# Tuning an antibody Fv against a DUF2642 domain-containing protein

An asparagine on a short loop between two strands is the landmark of this site, with phenylalanines and charged residues to one side and a patch of valines to the other. The target is a DUF2642 domain-containing protein from Paenibacillaceae.

Target sequence: MNFSQALAAFIGRKIEAFLTNQFVQGTLLGVGDGFFTVQVPNPSYTSPTIQVTVFIQNVEFVRILAA

Starting Fv: VH: QVQLVQSGAEVKKPGASVKVSCKASGYSFEYDFIHWVRQAPGQGLEWMGRILPEGSIIKYAPRLQDRVTMTRDTSTSTVYMELSSLRSEDTAVYYCARDDLRKNEFYWGQGTTVTVSS VL: DVVMTQSPLSLPVTLGQPASISCKSSQSLLNLLGQYNLHWFQQRPGQSPRRLIYKASNRQSGVPDRFSGSGSGTDFTLKISRVEAEDVGVYYCMQQVTLPDTFGQGTRLEIK

Computed backbone of the complex, before any changes:
């Protein structure tokens, strides 16, 4: 089972993604070929959240958070 | 409170190796990046690499990748940096630093002086 | 490698007066969250560095509010609104957007 297949089981869960020099925390929205999308809080804008695309090649690891 | 305690000063001859330890006390660091940064006398800071102890995920500075090795011992919350084939220009203070990207915190060890002298 | 260029390299300042340090990068420091991975460190004489500002403008806990960071893209500034004696030391900017992480050359702040 590859990383994308394993991750897809957790769509809807809050995750922490550790990238090369970046940290992304939010709700896992979907998993595609070589990427996944995360809904991230956006305190700097009027919109409460933004959708961020994370390329799996840049991921060091992902934590699945409890509710 | 988080403390990073490094091993003591070392004097080495050219061609030798040095292994510096960095122990985290009072806190587990498996999800923090631990950086190694050195500073030659009177000079600026040079990033050497970093380790993410969870899964032992390591990135080295390209200039040093042939000579530097980083390892960890999770049972003692310690990381190690080993630099081989030492030269006089490797004389520096070697720092470890904890980079907690989740909390946006960055803490430095006290530094370890390594002197390379013939 | 991303080159970080600081100016001035030596900054004599009268006690109580403002100080400003520039840091310019050879490429944009923007990350995928729309933040700038540019950080400022202070190294007092004989001490380890400490981080003052992270992601261009965020003050680290315990850092006095006379320190502020600003900038975007490739141009960043650290400001001290009123220099105090304890501010003597060397200031470094650092980028963490592209490996290897790189530092500026340092700016030595002195009281004249």

All structures and binding effects here come from computation, not from experiments. Numbering runs sequentially along each chain rather than following an antibody scheme. Antibody residues are marked heavy or light, and unmarked residues belong to the target. Each round mutates the parent, meaning the best design so far.

## Round 1: heavy Arg102Trp + light Asn37Ser

Heavy Arg102 forms a salt bridge with Glu16 and lies against Phe18 and Phe23, while light Asn37 grazes Asn21 and Gln22. Predicted affinity decreases, so the parent stays. No reliable pose emerges, leaving the lost charge pair as only a possible cause.

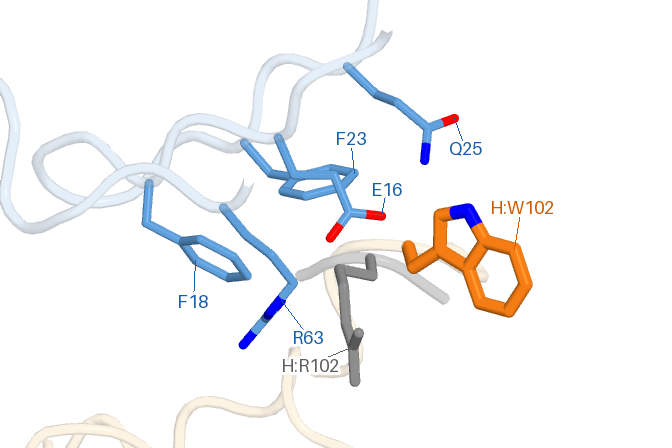
Heavy Arg102Trp, with the old side chain gray, the new one orange, and target residues including Glu16, Phe18 and Phe23 blue. These views use one predicted model apiece and draw its polar contacts as dashes; a bond that most other predictions lack is treated as absent in the text.

## Round 2: heavy Arg102Tyr + light Leu32Phe

Tyrosine replaces the arginine paired with Glu16, and phenylalanine replaces a leucine touching Gln22 and Val52. The pair is predicted to be deleterious and is dropped. The complex is too uncertain for contacts to explain why.

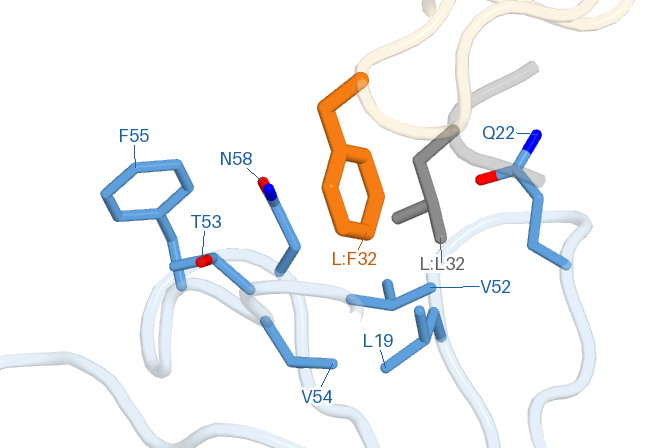
Light Leu32Phe beside target Leu19, Gln22 and Val52.

## Round 3: heavy Leu101Arg + light Leu32Ile

Both leucines touch Gln22, with the heavy one also meeting Phe23 and the light one Val52. Predicted binding is improved, and this becomes the parent. Heavy Arg101 keeps Phe23 and light Ile32 keeps Val52. Hydrogen bonds to Asn21 shift from light Gln96 and Asp101 to light Asn37 and Val97, suggesting a better-seated target loop, though neither mutation can be credited alone.

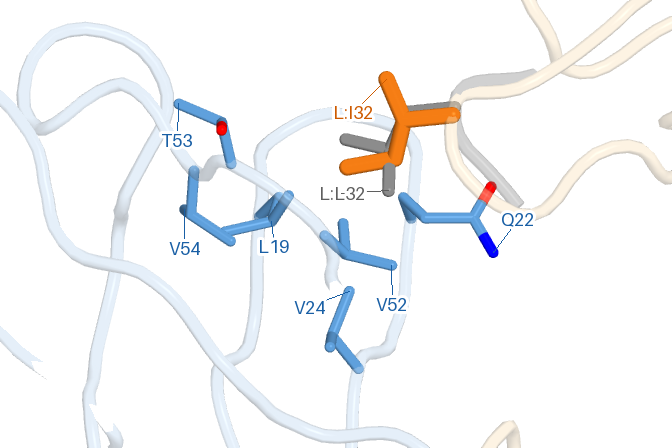
Light Leu32Ile near target Gln22, Val24 and Val52.

## Round 4: heavy Phe33Tyr + heavy Arg101Gln + light Val97Leu

Heavy Phe33 skims Phe18, Leu19 and Glu60, heavy Arg101 rests on Phe23, and the light Val97 backbone bonds to Asn21. The set is predicted to be neutral and is not kept. Heavy Tyr33 meets Phe18 and hydrogen-bonds to the Leu19 backbone, while the other two positions keep their contacts. Added contacts need not mean a net gain.

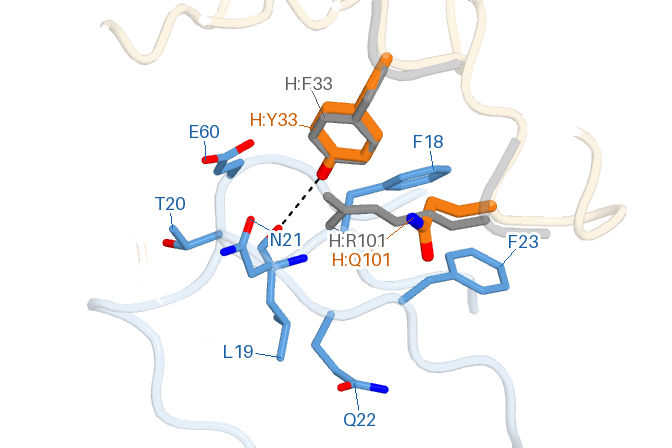
Heavy Phe33Tyr + heavy Arg101Gln with target Phe18, Leu19 and Phe23.

## Round 5: heavy Tyr31Phe + heavy Arg50Lys + heavy Ile57Pro + light Val97Leu

Heavy Tyr31 covers Phe18, Phe61 and Arg63. Heavy Arg50 bonds to the Thr20 backbone and pairs with Glu60, which heavy Ile57 also touches, and light Val97 bonds to Asn21. Predicted affinity is lower, and the parent stands. Heavy Phe31 preserves the packing, but heavy Lys50 cedes the salt bridge to heavy Lys59, and heavy Pro57 and light Leu97 hardly reach the target. A looser hold around Glu60 may contribute.

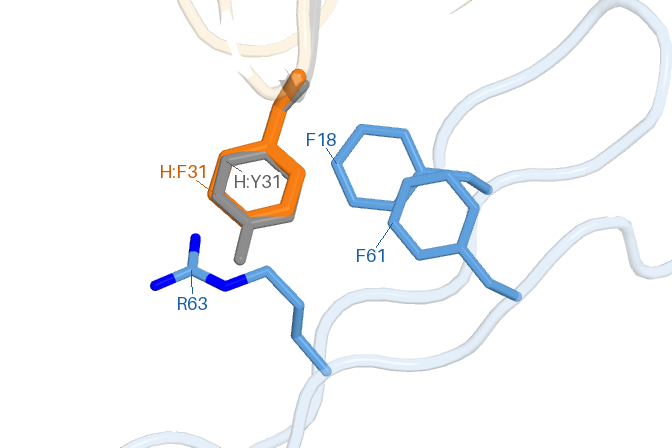
Heavy Tyr31Phe among target Phe18, Phe61 and Arg63.

## Round 6: heavy Phe33Tyr + heavy Glu54Val + light Val97Gln

Heavy Phe33 only brushes the target, heavy Glu54 lies on Phe61, and light Val97 bonds to Asn21. Predicted affinity increases, giving a new parent. Heavy Tyr33 hydrogen-bonds to Glu60 and the Leu19 backbone, heavy Val54 offers Phe61 a nonpolar partner, and light Gln97 keeps the backbone bond. The added hydroxyl and the removal of an acid near Glu60 may both help, although the same tyrosine brings no net gain in round 4.

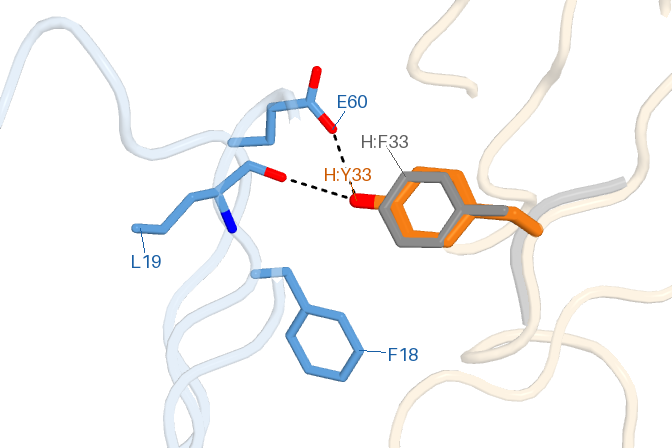
Heavy Phe33Tyr with target Phe18, Leu19 and Glu60.

## Round 7: heavy Tyr33Arg + heavy Val54Trp + light Leu99Tyr

Heavy Tyr33 bonds to Leu19 and Glu60, heavy Val54 touches Phe61, and light Leu99 sits on Thr20. The variant is discarded because predicted binding is reduced. Heavy Arg33 takes over Thr20 and Glu60 from heavy Arg50, so the arginines seem to compete. Heavy Trp54 still meets Phe61, but light Tyr99 has no lasting contact.

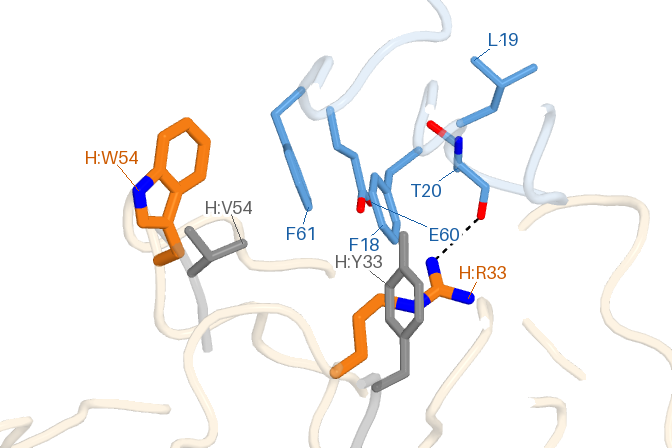
Heavy Tyr33Arg + heavy Val54Trp near target Thr20, Glu60 and Phe61.

## Round 8: heavy Arg102Phe + light Asn31Ala + light Asn37Thr + light Gln96Ser

Heavy Arg102 spans Phe18 and Phe23, light Asn31 touches Gln22, light Asn37 bonds to the Asn21 backbone, and light Gln96 grazes Asn21. Predicted affinity is far lower, so nothing is kept. Heavy Phe102 trades Phe18 for Gln25, and light Thr37 disengages. Those losses probably matter, even though light Ala31 retains Gln22 and light Ser96 gains a backbone bond to Asn21.

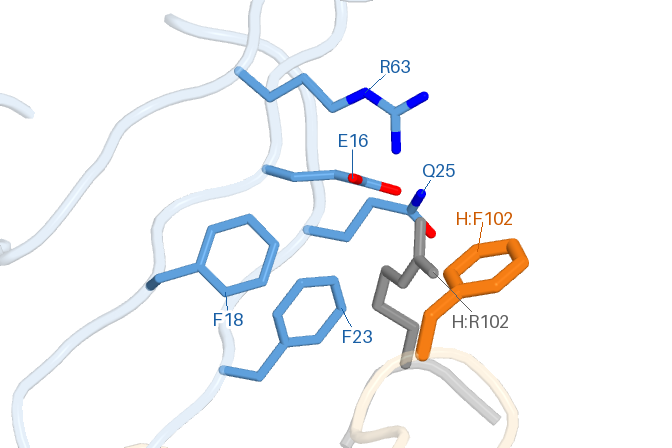
Heavy Arg102Phe with target Phe18, Phe23 and Gln25.

## Round 9: heavy Pro53Val + heavy Gly55Val + heavy Ile58Lys + light Gln96Ser

None of the three heavy residues, all in CDR-H2, contacts the target consistently, and light Gln96 only brushes Asn21. The combination is predicted to be beneficial and becomes the parent. Heavy Val55 now packs against Phe61, while the others gain no contact. Covering that ring is a plausible reason, though a change in loop shape could also contribute.

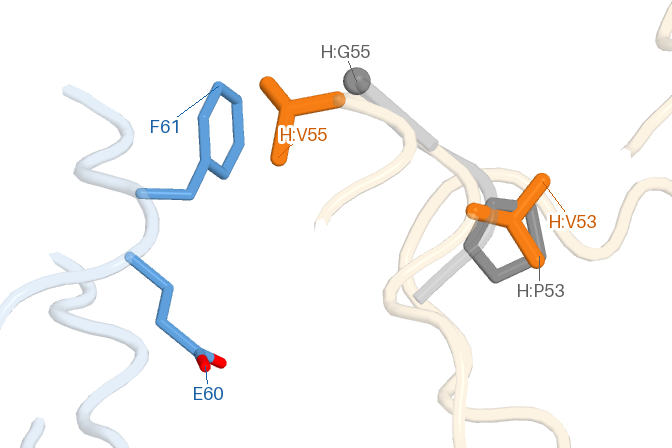
Heavy Gly55Val + heavy Pro53Val near target Glu60 and Phe61.

## Round 10: heavy Val55Gly + heavy Arg101Leu + light Ser96Gln

These reversions replace residues that touch Phe61, Phe23 and, faintly, Asn21, respectively. Predicted affinity decreases, and the parent is retained. Heavy Leu101 regains Gln22 and light Gln96 bonds to Asn21, but heavy Gly55 leaves Phe61. Hydrogen bonds from heavy Tyr33 to Glu60 and from light Ile32 to Gln22 also vanish, and the losses apparently dominate.

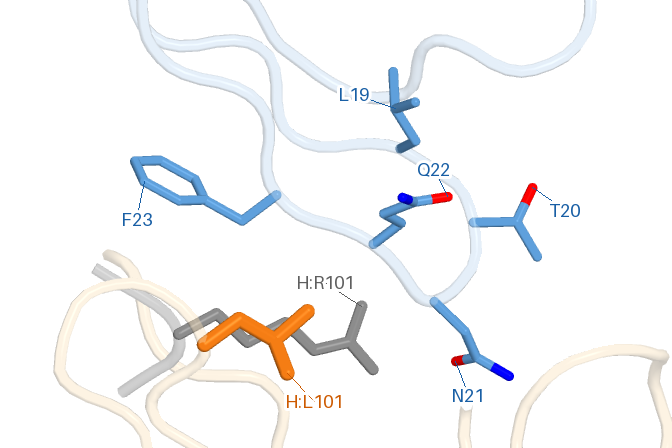
Heavy Arg101Leu beside target Gln22 and Phe23.

## Round 11: light Asn31Arg + light Asn37Gly

In CDR-L1, light Asn31 leans on Gln22 and light Asn37 bonds to the Asn21 backbone. Replacing both is predicted to be deleterious, so the parent stays. Light Arg31 picks up the bond that light Gly37 loses, but light Ile32 no longer bonds to Gln22, hinting at a shifted loop.

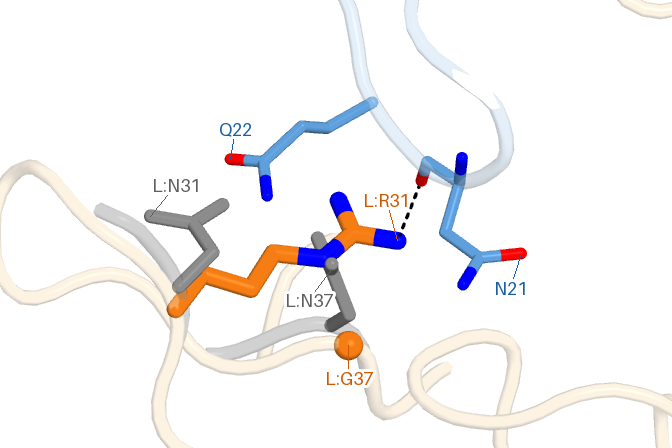
Light Asn31Arg + light Asn37Gly with target Asn21 and Gln22.

## Round 12: light Ile32Gln + light Leu33Tyr

Light Ile32 contacts Gln22 and Val52, and light Leu33 nestles among Val24, Val40 and Val52. Predicted binding is sharply reduced, and both mutations are rejected. Light Gln32 merely grazes Thr53, while light Tyr33 leaves Val24 and Val40 for Leu19 and Gln22. The valine patch seems to suit aliphatic side chains better than polar or bulky ones.

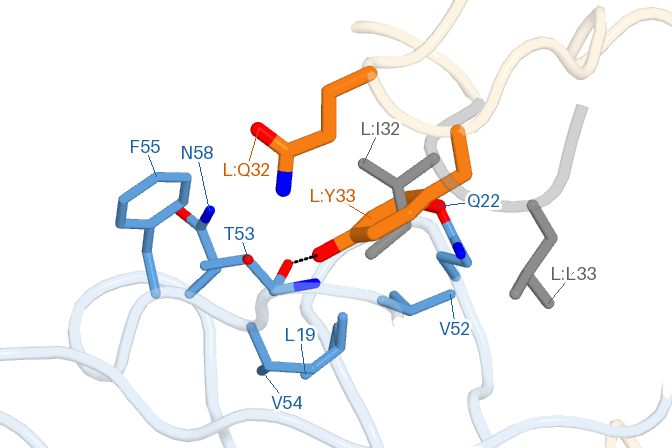
Light Leu33Tyr + light Ile32Gln near target Leu19, Gln22, Val52 and Thr53.

## Round 13: heavy Ser56Asp + heavy Lys58Ile + heavy Arg102Glu

Heavy Ser56 and Lys58 make no stable contact, whereas heavy Arg102 engages Glu16, Phe18 and Phe23 close to the like-charged Arg63. Predicted affinity is lower, leaving the parent in place. Heavy Glu102 keeps only Phe23, and heavy Tyr31 slips off Phe61 and Arg63. Pairing with Glu16 probably matters more than relieving repulsion from Arg63.

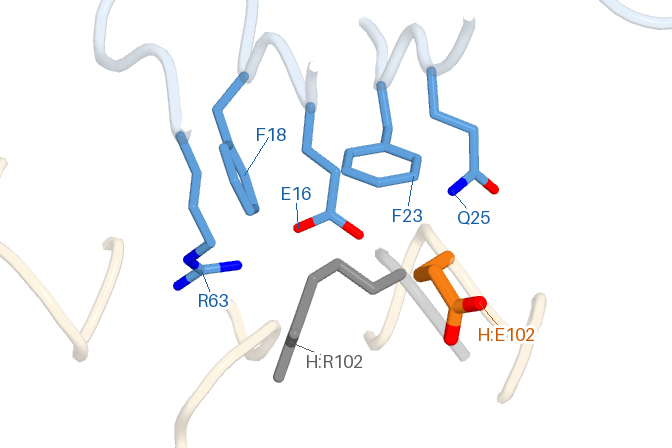
Heavy Arg102Glu with target Glu16, Phe18, Phe23 and Arg63.

## Round 14: heavy Val54Asp + heavy Arg101Ser + light Asn31His

The outgoing residues rest on Phe61, Phe23 and Gln22, respectively. This set is predicted to be strongly deleterious and is dropped. With no dependable pose, the cost of placing an acid by Phe61 and Glu60 remains a guess.

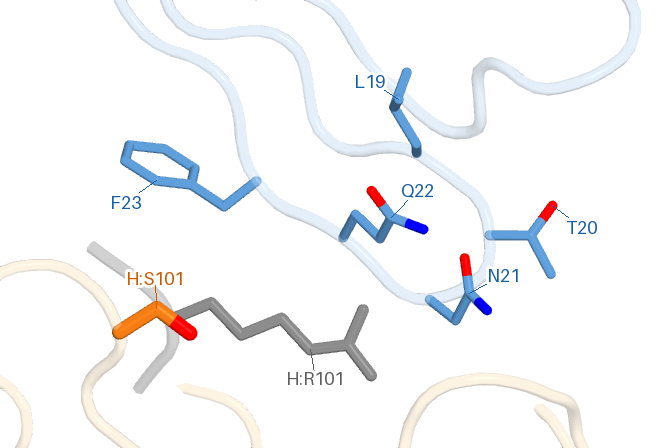
Heavy Arg101Ser near target Asn21, Gln22 and Phe23.

## Round 15: heavy Arg50Lys + light Asn31Gln

Heavy Arg50 links the Thr20 backbone to Glu60, and light Asn31 touches Gln22. Predicted affinity decreases steeply, so the parent stands. Light Gln31 adds a hydrogen bond to Gln22, but heavy Lys50 again yields Glu60 to heavy Lys59, and heavy Arg102 loses its Glu16 salt bridge. Lysine apparently cannot span both partners as arginine's broad guanidinium group does.

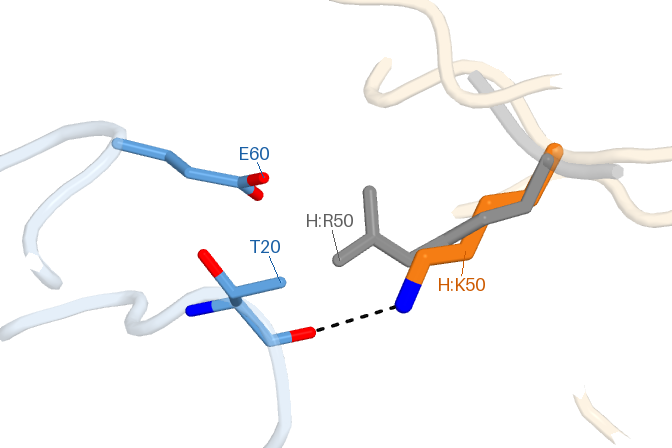
Heavy Arg50Lys with target Thr20 and Glu60.

## Round 16: heavy Leu52Met + light Asn31Gln + light Ile32Ser

Heavy Leu52 meets Phe18, both light residues touch Gln22, and light Ile32 also covers Val52. With predicted affinity much lower, the variant is set aside. Heavy Met52 adds Phe61 and light Gln31 keeps Gln22, but light Ser32 bonds to Gln22 without reaching Val52, and light Leu33 loses Val40. Uncovering the valines is a likely cost.

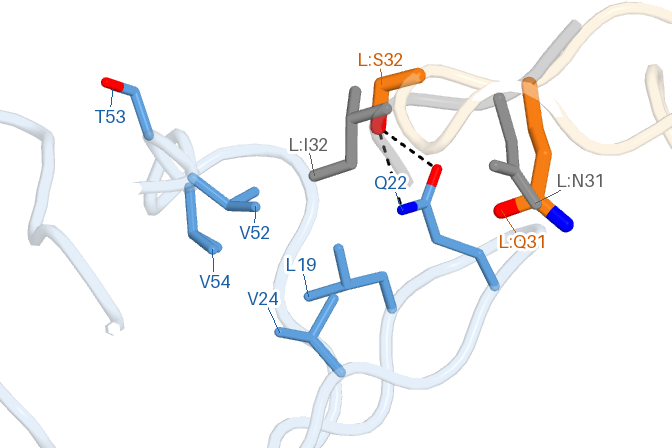
Light Ile32Ser + light Asn31Gln beside target Gln22, Val24 and Val52.

## Round 17: heavy Arg50Leu + light Leu33Val

Heavy Arg50 holds Thr20 and Glu60, while light Leu33 spans the valine patch. Predicted binding is greatly reduced, and neither mutation is kept. Heavy Leu50 cannot make the polar bonds, and the shorter light Val33 misses Val24. Either loss could be responsible.

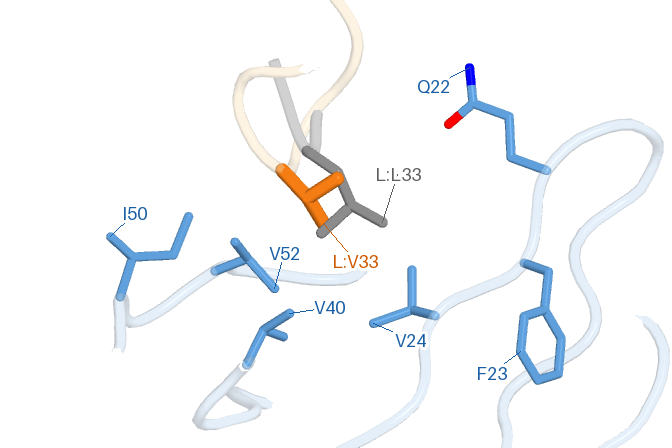
Light Leu33Val with target Val24, Val40 and Val52.

## Round 18: heavy Tyr33Leu + heavy Lys59Ile + light Ile32Tyr + light Asn37Asp

Heavy Tyr33 bonds to Leu19 and Glu60, heavy Lys59 skims Glu60, light Ile32 contacts Gln22 and Val52, and light Asn37 bonds to Asn21. Predicted affinity is lower than the parent's. Heavy Leu33 disengages, heavy Ile59 stays marginal, light Tyr32 lies on Leu19 and Val52, and light Asp37 switches to Gln22. Losing hydrogen bonds to the target's backbone may be part of the cost.

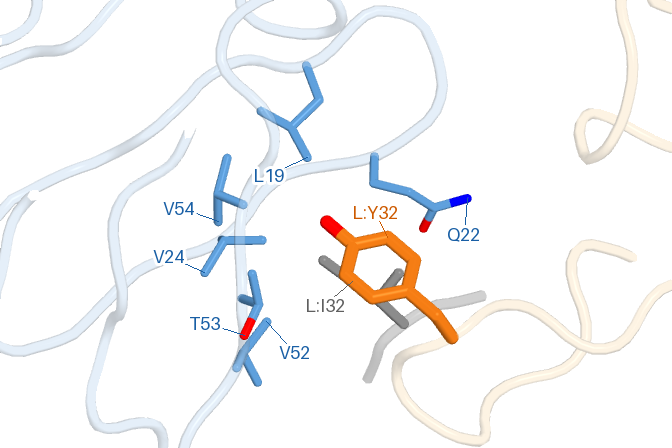
Light Ile32Tyr near target Leu19, Gln22 and Val52.

## The final design

The round 9 design is the best overall, with far higher predicted affinity than the start and a confidently modelled interface. It carries heavy Phe33Tyr + Pro53Val + Glu54Val + Gly55Val + Ile58Lys + Leu101Arg and light Leu32Ile + Gln96Ser + Val97Gln.

Final Fv: VH: QVQLVQSGAEVKKPGASVKVSCKASGYSFEYDYIHWVRQAPGQGLEWMGRILVVVSIKKYAPRLQDRVTMTRDTSTSTVYMELSSLRSEDTAVYYCARDDRRKNEFYWGQGTTVTVSS VL: DVVMTQSPLSLPVTLGQPASISCKSSQSLLNILGQYNLHWFQQRPGQSPRRLIYKASNRQSGVPDRFSGSGSGTDFTLKISRVEAEDVGVYYCMQSQTLPDTFGQGTRLEIK

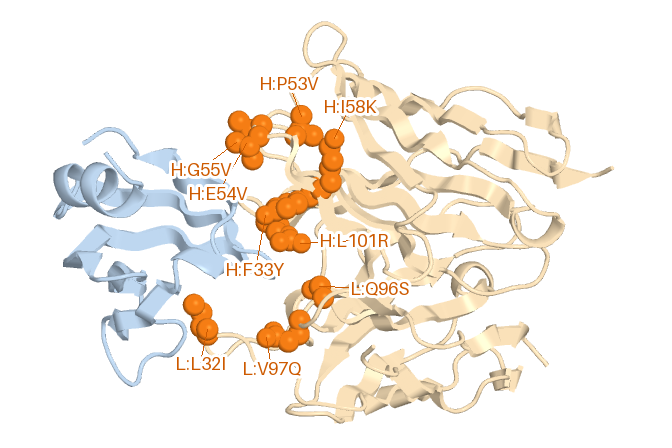
The final complex, with the target pale blue, the antibody pale orange and the mutated side chains as orange spheres.

## What this target wants

On the heavy chain, the predictions favor arginine at 50 to join Thr20 and Glu60, and arginine at 102 to pair with Glu16 across Phe18 and Phe23. Tyrosine at heavy 33 supplies hydrogen bonds, while heavy Tyr31 and valines at heavy 54 and 55 surround Phe61.

On the light chain, they favor isoleucine at 32 and leucine at 33 over the valine patch. Asparagines at light 31 and 37, with the backbone of light 97, hold Gln22 and Asn21.

The predictions disfavor replacing heavy Arg50, even with lysine, and putting aromatics or an acid at heavy 102. They also disfavor polar or aromatic residues at light 32, and tyrosine or valine at light 33. Since every round combines mutations, these preferences are inferred from patterns rather than from isolated effects.